The target was a Rhodanobacteraceae glycosyltransferase involved in cell wall biosynthesis.

Target sequence: MHIQHWAPPLACYLWPLASMARRRGKRIVVTVHNPHPHEQAGTFKRIEDRLLRSADVLLAHGARGVQSLRDRLGADAPAVCQVAHGMHVRTEPVVATDADYARLGLDVHRRNVLLFGNLRGYKGLDVLLEAWKSASEQLAGTRLIIAGRFWSGKRHLLSRLSARLLGMSEHAERLQTLLLEARSSGNVMLWEGFHSDADLDALIRVSSFAVFPYLRFSGQSGAACRAAEQGRPVLVSHVGGLPELAIDNSWVCIPGDSQMLADKLVEKVMQTSESRGCDQRQLDMVRCFDWARVADDHGAIYRELL

Starting binder: MIVTDYFDEDEDDFFLDIYDPDTGERRIYGESEEVAGGYEPARNMPETDDEEEFQAYTRAIMEYLEELLR

Here is the predicted structure of the unmutated complex.
Amino acid sequence: MHIQHWAPPLACYLWPLASMARRRGKRIVVTVHNPHPHEQAGTFKRIEDRLLRSADVLLAHGARGVQSLRDRLGADAPAVCQVAHGMHVRTEPVVATDADYARLGLDVHRRNVLLFGNLRGYKGLDVLLEAWKSASEQLAGTRLIIAGRFWSGKRHLLSRLSARLLGMSEHAERLQTLLLEARSSGNVMLWEGFHSDADLDALIRVSSFAVFPYLRFSGQSGAACRAAEQGRPVLVSHVGGLPELAIDNSWVCIPGDSQMLADKLVEKVMQTSESRGCDQRQLDMVRCFDWARVADDHGAIYRELL
Amino acid sequence: MIVTDYFDEDEDDFFLDIYDPDTGERRIYGESEEVAGGYEPARNMPETDDEEEFQAYTRAIMEYLEELLR
């Protein structure tokens, strides 16, 4: 039985399932996509620890995740192995067309920088907006596109229940101020809502690079992988597996450092001349994560468990 | 058997994807899908240091999964 563990609260189902499978003589492999412990959830942590200790082997995609699991579980931990995150090697052109720009209502002559996905607080939307504002003069010729759902889906209900009662903070008000300023700037586009796969792929194709300024993270980003698979460089924080997707250390920043992010944004905008094309260095990196290679690596792990 | 857990941000729900590669059978289970006003263990996880309450919580989930997967 192989468990792909993404959602830490769902350990409440996975541990019983693993226990049932083990009673039937099955071997248990767990890939931990979020190896970072939740510091506030006592019952949650107890169940997740039971799940992880019940495995015959634990897998993580990054060296940081492997070390986090070893530190968390101590000397009696199952074997923890690092495995590559699989990526899709494309056989089709990943070059932007005039139809992509027309579909999105975008000017073909303007460079774009993209952040996309479900934009929770740990994804550093506030840090990105601060960075962009601080370098606004140098970035005036470039568009920042922020596409996806901003994590505030129950905001009106929580507002009526009082922010102080629910522990909502000045952070939420600051982010709203930054978003209002961004809407008025003329070079930041906020595309709030659900986007189809076709719309997201078009957004990636029209972008010079994508940015993922996560504050804390312990797995690999599906959004960052999707941009990289299309040959777009990724400017990432030094958290979780994100640095593995970067072409080199010049595409990696310190999480939460808005000034460093601003300097990197300016540098990369100046270095990227074409928004339509792929970066061959990024495509070469993606080929190292071919799913066929990942399957061979997993096959070796499974054979050792027999 | 491959079991994938995830939170779907579009559905605002927790999912289990249970795939058997030997038969090709796949079952996707959403925690809130059948349970308007029902039991949602992941969403309603109790905060407790009481071992008896903890074991009662985990036992209830085991019994639920045995029924679900029957």

All structures and binding outcomes here were computed, not measured.

The first mutant made three edits to the starting binder, the initial template: Asp5Val, Asp10Thr and Glu66Leu. Asp5, on the first strand, had hydrogen-bonded to the target from Gln4 through Ala7. Loop residue Asp10 had grazed target Arg149, and Glu66, on the second helix, had met target Met20 and Arg23. Against the template, predicted binding favored the template by a wide margin. No reliable pose emerged. Valine cannot make aspartate's side-chain hydrogen bonds, a plausible cause, though any of the edits could have contributed.

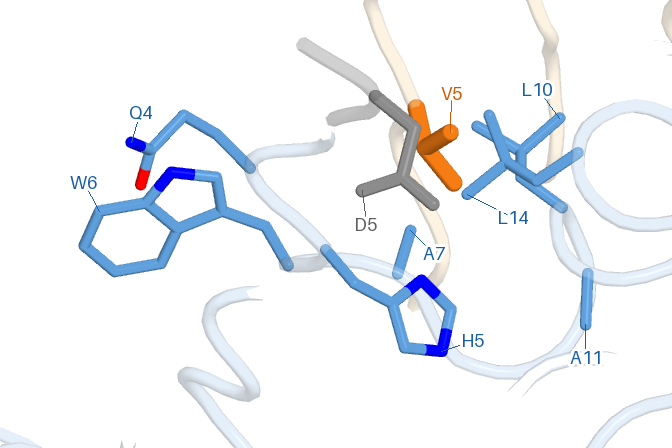
Asp5Val overlaid on the template's pose, with the old side chain gray, the new one orange and target residues, including Gln4 through Ala7, blue. Each close-up shows one of several predicted models, with close polar atoms joined by dashes; the description keeps to bonds found in a majority of the models.

Next came Asp5Asn, at the same strand position, and Glu9Arg, in a loop where glutamate had formed a salt bridge with target Arg120. With these included, the binder was expected to underperform the template badly. Again it could not be placed reliably. Asparagine trades an acceptor oxygen for a donor group, and arginine might repel target Arg120, so both edits were suspects.

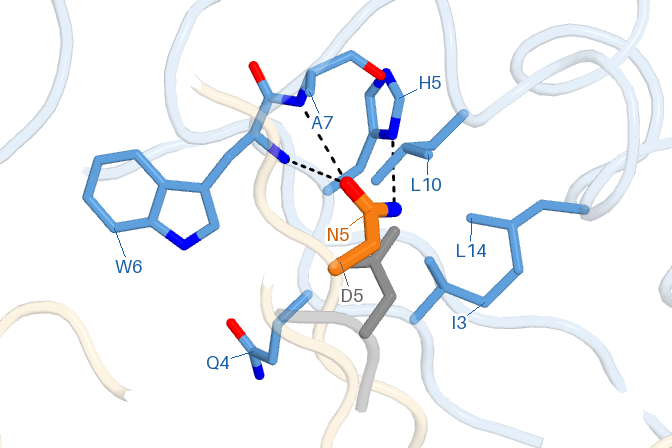
Asp5Asn beside target Gln4, His5, Trp6 and Ala7.

Asn44Leu, Glu47Lys and Met62Glu followed. On the first helix, Asn44 had no lasting contact and Glu47 had brushed target residues 41 to 43. On the second, Met62 had rested on target Pro16 and Met20. The predicted effect was a probable wash, and the template stayed. Glu62 kept that packing and paired with target Arg23, but binder Glu31 lost target Tyr13, so gains and losses may have canceled.

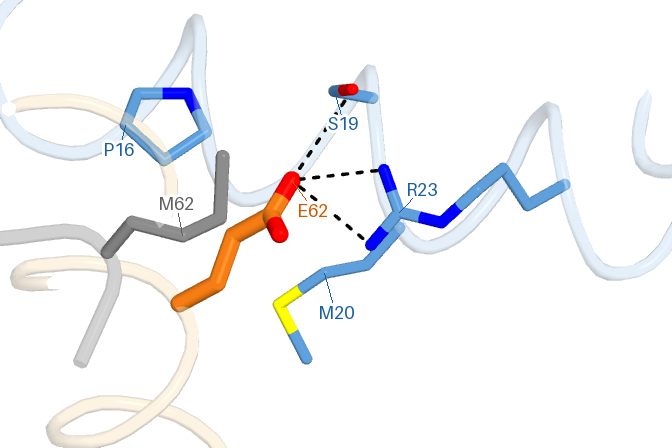
Met62Glu near target Pro16, Ser19, Met20 and Arg23.

Another mutant combined Met62Glu with Glu34Leu and Gln55Glu, at first- and second-helix positions that had lacked steady contacts. In modelled binding, the advantage went to the mutant, which became the template. Leu34 settled against target Tyr13, while Glu55 and Glu62 formed salt bridges with target Arg50 and Arg23, respectively. Covering an aromatic ring with leucine and matching arginines with acids could each have helped.

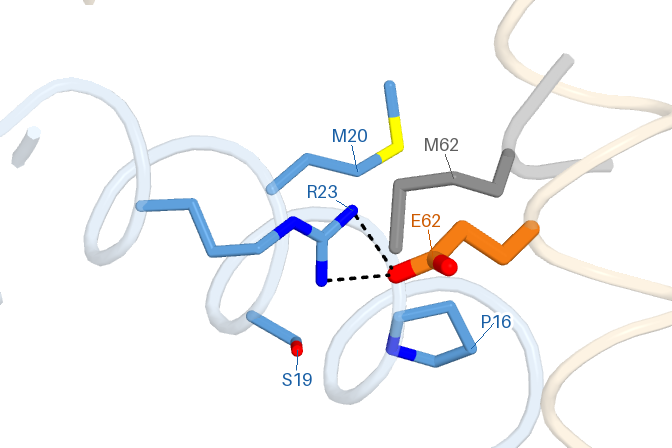
Met62Glu with target Pro16, Ser19, Met20 and Arg23.

Glu62Met alone then reversed one of those edits, removing the partner of target Arg23. With methionine restored, the binder was predicted to track the template closely, and Glu62 stayed. Methionine lay against target Pro16, Met20 and Arg23. The salt bridge thus seemed dispensable, pointing to position 34, 55 or both for the earlier gain.

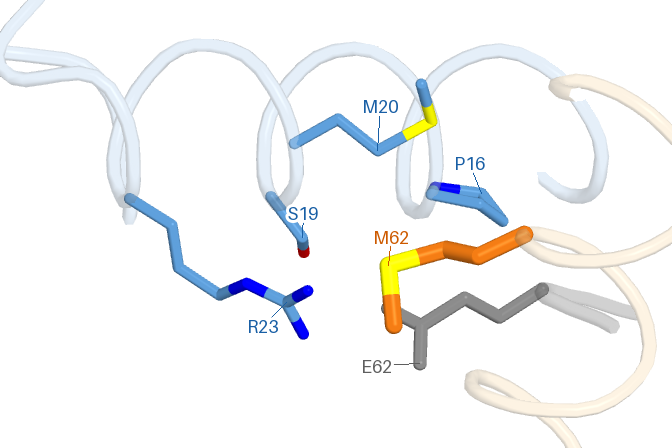
Glu62Met beside target Pro16, Ser19, Met20 and Arg23.

The next mutant carried Glu11Leu, Leu34Glu and Asn44Leu. Neither Glu11, in a loop, nor Asn44 had held a contact, whereas Leu34 had covered target Tyr13. The computed verdict was probable impairment, so the edits were dropped. Leu11 only skimmed target Arg120, and Glu34 and Leu44 found no partner. Uncovering the tyrosine was the likeliest cause, although binder Asp49 also lost its salt bridge with target Arg46.

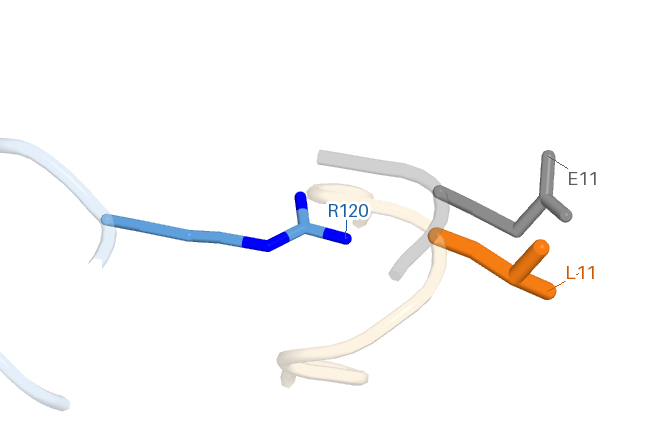
Glu11Leu near target Arg120.

Gly38Thr and Pro46Leu both altered the first helix, where Gly38 had made no stable contact and Pro46 had scarcely reached target Thr43. Set against the template, the mutant had the predicted advantage and replaced it. Thr38 touched and hydrogen-bonded to target Tyr13, and Leu46 nestled among target Cys12, Thr43, Phe44 and Ile47. The larger side chains probably filled unused space on a mostly nonpolar surface, though their contributions were not separated.

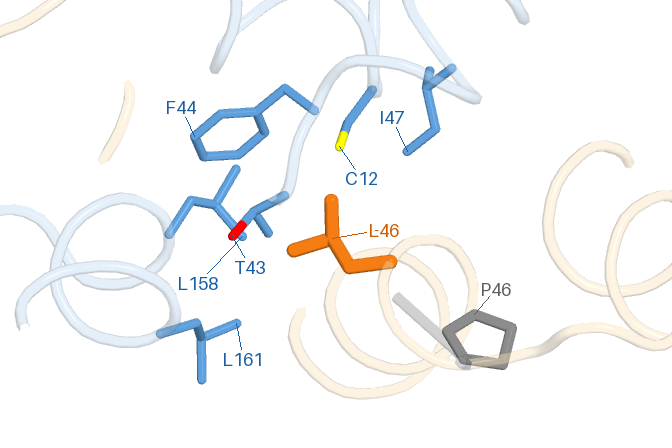
Pro46Leu among target Cys12, Thr43, Phe44 and Ile47, with the old binder overlaid on the new pose.

Asp5Glu, Leu46Phe and Glu51Ile arrived together. Asp5 had gripped the target's N-terminal segment, Leu46 had occupied the patch around target Phe44, and Glu51, on the second helix, had paired with target Arg46 and Arg50. Carrying these edits, the binder was expected to underperform the template, which was kept. Phe46 reached the same residues as leucine. Glu5 retained the hydrogen bonds but no longer fitted against target His5, Trp6 or Leu14, and Ile51 lost both salt bridges. Either loss could explain the decline.

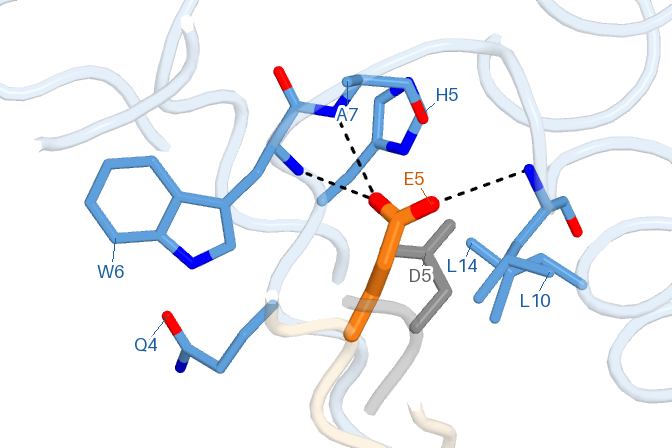
Asp5Glu beside target Gln4 through Ala7, Leu10 and Leu14.

Val3Pro changed a first-strand residue that had touched target Met1 and made backbone hydrogen bonds with target His2 and Gln4. The prediction was a probable loss of binding, and valine stayed. Pro3 held no contact, the pose shifted, and binder Met1 and Asp5 lost their backbone pairing too. Proline lacks an amide hydrogen and restricts the backbone, which likely unzipped the paired strands.

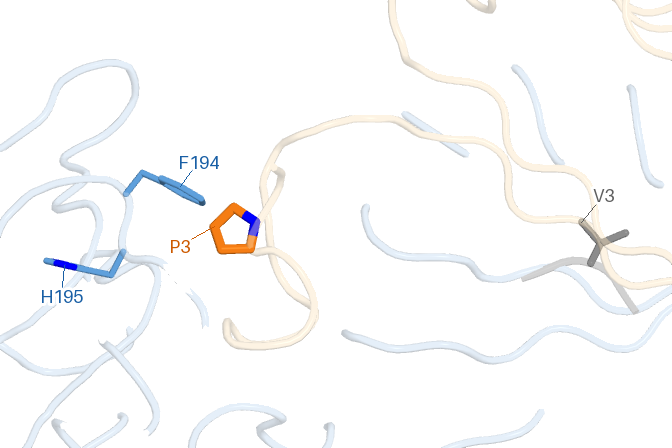
Val3Pro with target Phe194 and His195, the old binder overlaid on the new pose.

Glu31Phe replaced a first-helix glutamate that had leaned on target Leu10 and hydrogen-bonded to target His156. Compared with the template, computed binding favored the mutant, which was carried forward. Phe31 sat among target Pro9, Leu10, Tyr13, Ser162, Leu165 and Leu166. This largely hydrophobic pocket apparently suited a ring better than a charge, enough to outweigh lost bonds to target His156.

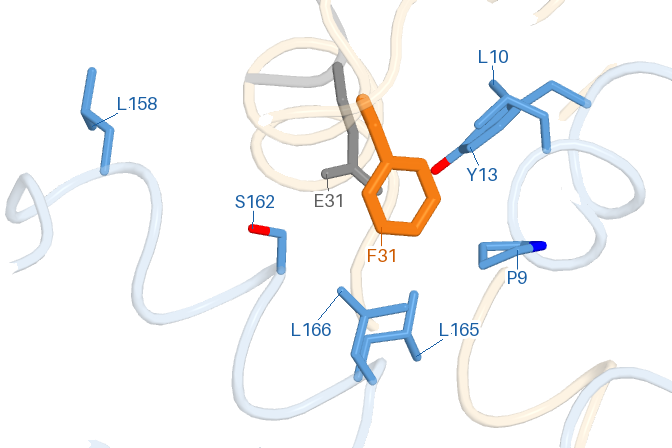
Glu31Phe among target Pro9, Leu10, Tyr13, Leu165 and Leu166.

Then came Glu9Met, Ile18Arg and Ala36Lys. Glu9 had engaged target Arg120 and formed a salt bridge with target Lys123. Ile18, on the second strand, had grazed target Leu17, and Ala36, on the first helix, target Leu161. With all three present, the binder was predicted to fall far short of the template, and none was kept. The new side chains found no steady partners, the pose moved, and the original strand pairing broke. Added positive charge may have been unwelcome at this arginine-rich site.

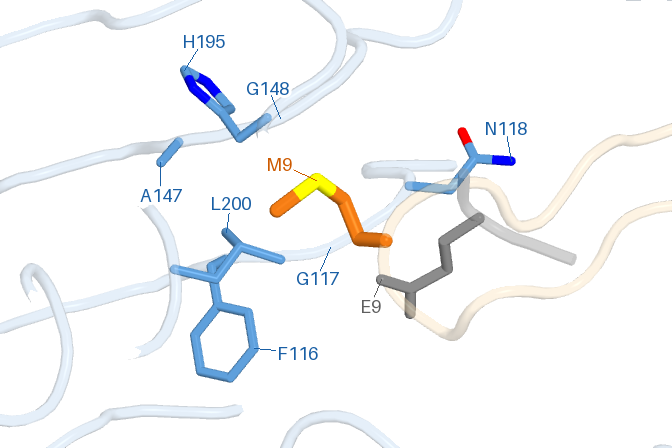
Glu9Met with target Phe116, Asn118 and His195, the old binder overlaid on the new pose.

Asp5Gly, Leu46Phe and Asp49His altered the strand aspartate, the leucine beside target Phe44, and a loop residue paired with target Arg46. Their modelled effect was probable impairment, leaving the template unchanged. Gly5 made only backbone hydrogen bonds, His49 lost the salt bridge, and Phe46 kept leucine's packing partners. Removing the acids seemed the likelier cause, but phenylalanine could not be cleared.

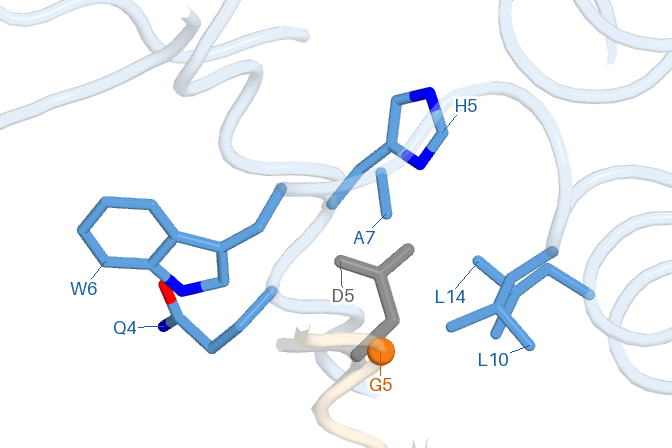
Asp5Gly beside target Gln4 through Ala7, Leu10 and Leu14.

Phe15Met swapped a second-strand residue that had just brushed target Leu10. Against the template, predicted binding was a tie, so phenylalanine remained. Methionine made equally faint contact, suggesting that this position contributed little.

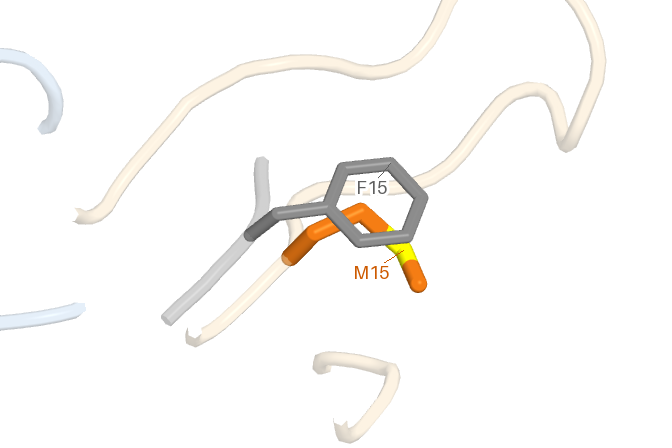
Phe15Met, with no target residue close enough to draw.

Tyr6Arg changed a first-strand residue with no persistent target contact. With arginine there, the binder was expected to stay level with the template, and the edit was not adopted. Arg6 only skimmed target Ser218, probably too lightly to matter.

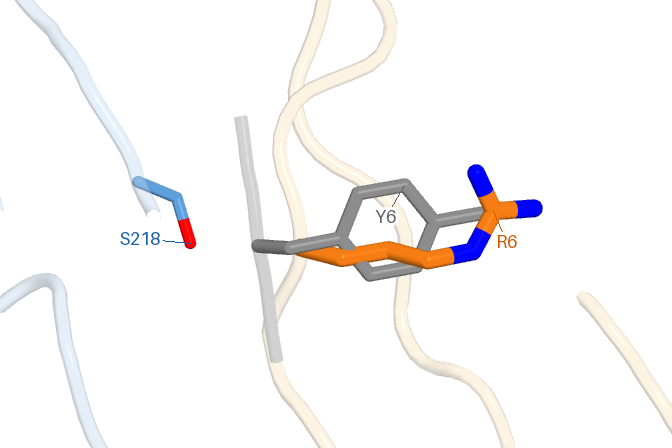
Tyr6Arg near target Ser218.

The best design overall carried Glu31Phe, Glu34Leu, Gly38Thr, Pro46Leu, Gln55Glu and Met62Glu, and its predicted binding was far better than the starting binder's.

Final binder: MIVTDYFDEDEDDFFLDIYDPDTGERRIYGFSELVAGTYEPARNMLETDDEEEFEAYTRAIEEYLEELLR

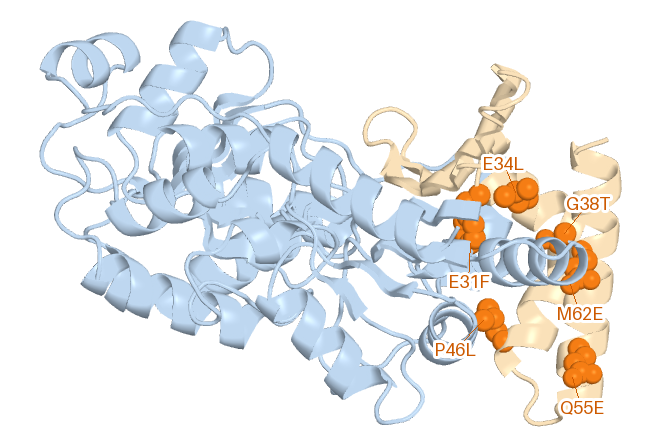
The final complex, with the target pale blue, the binder pale orange and side chains that differ from the start as orange spheres.

For this target, the predictions favored a binder whose first strand paired with target His2 and Gln4, with valine at position 3 and aspartate at 5. Every mutant that replaced Asp5 fared worse, though each carried other edits. On the first helix, they favored an aromatic ring at 31, the one gain traced to a single edit, along with leucine at 34 and threonine at 38 against target Tyr13, and leucine at 46 near target Phe44 and Ile47.

Around that nonpolar core, the favored designs kept acids at binder positions 9, 49 and 51, facing target Lys123, Arg46 and Arg50, while positions 6, 15 and 62 tolerated the alternatives tried. The predictions argued against proline in the pairing strand and, more tentatively, against stripping those acids or adding positive charge at positions 9, 18 and 36.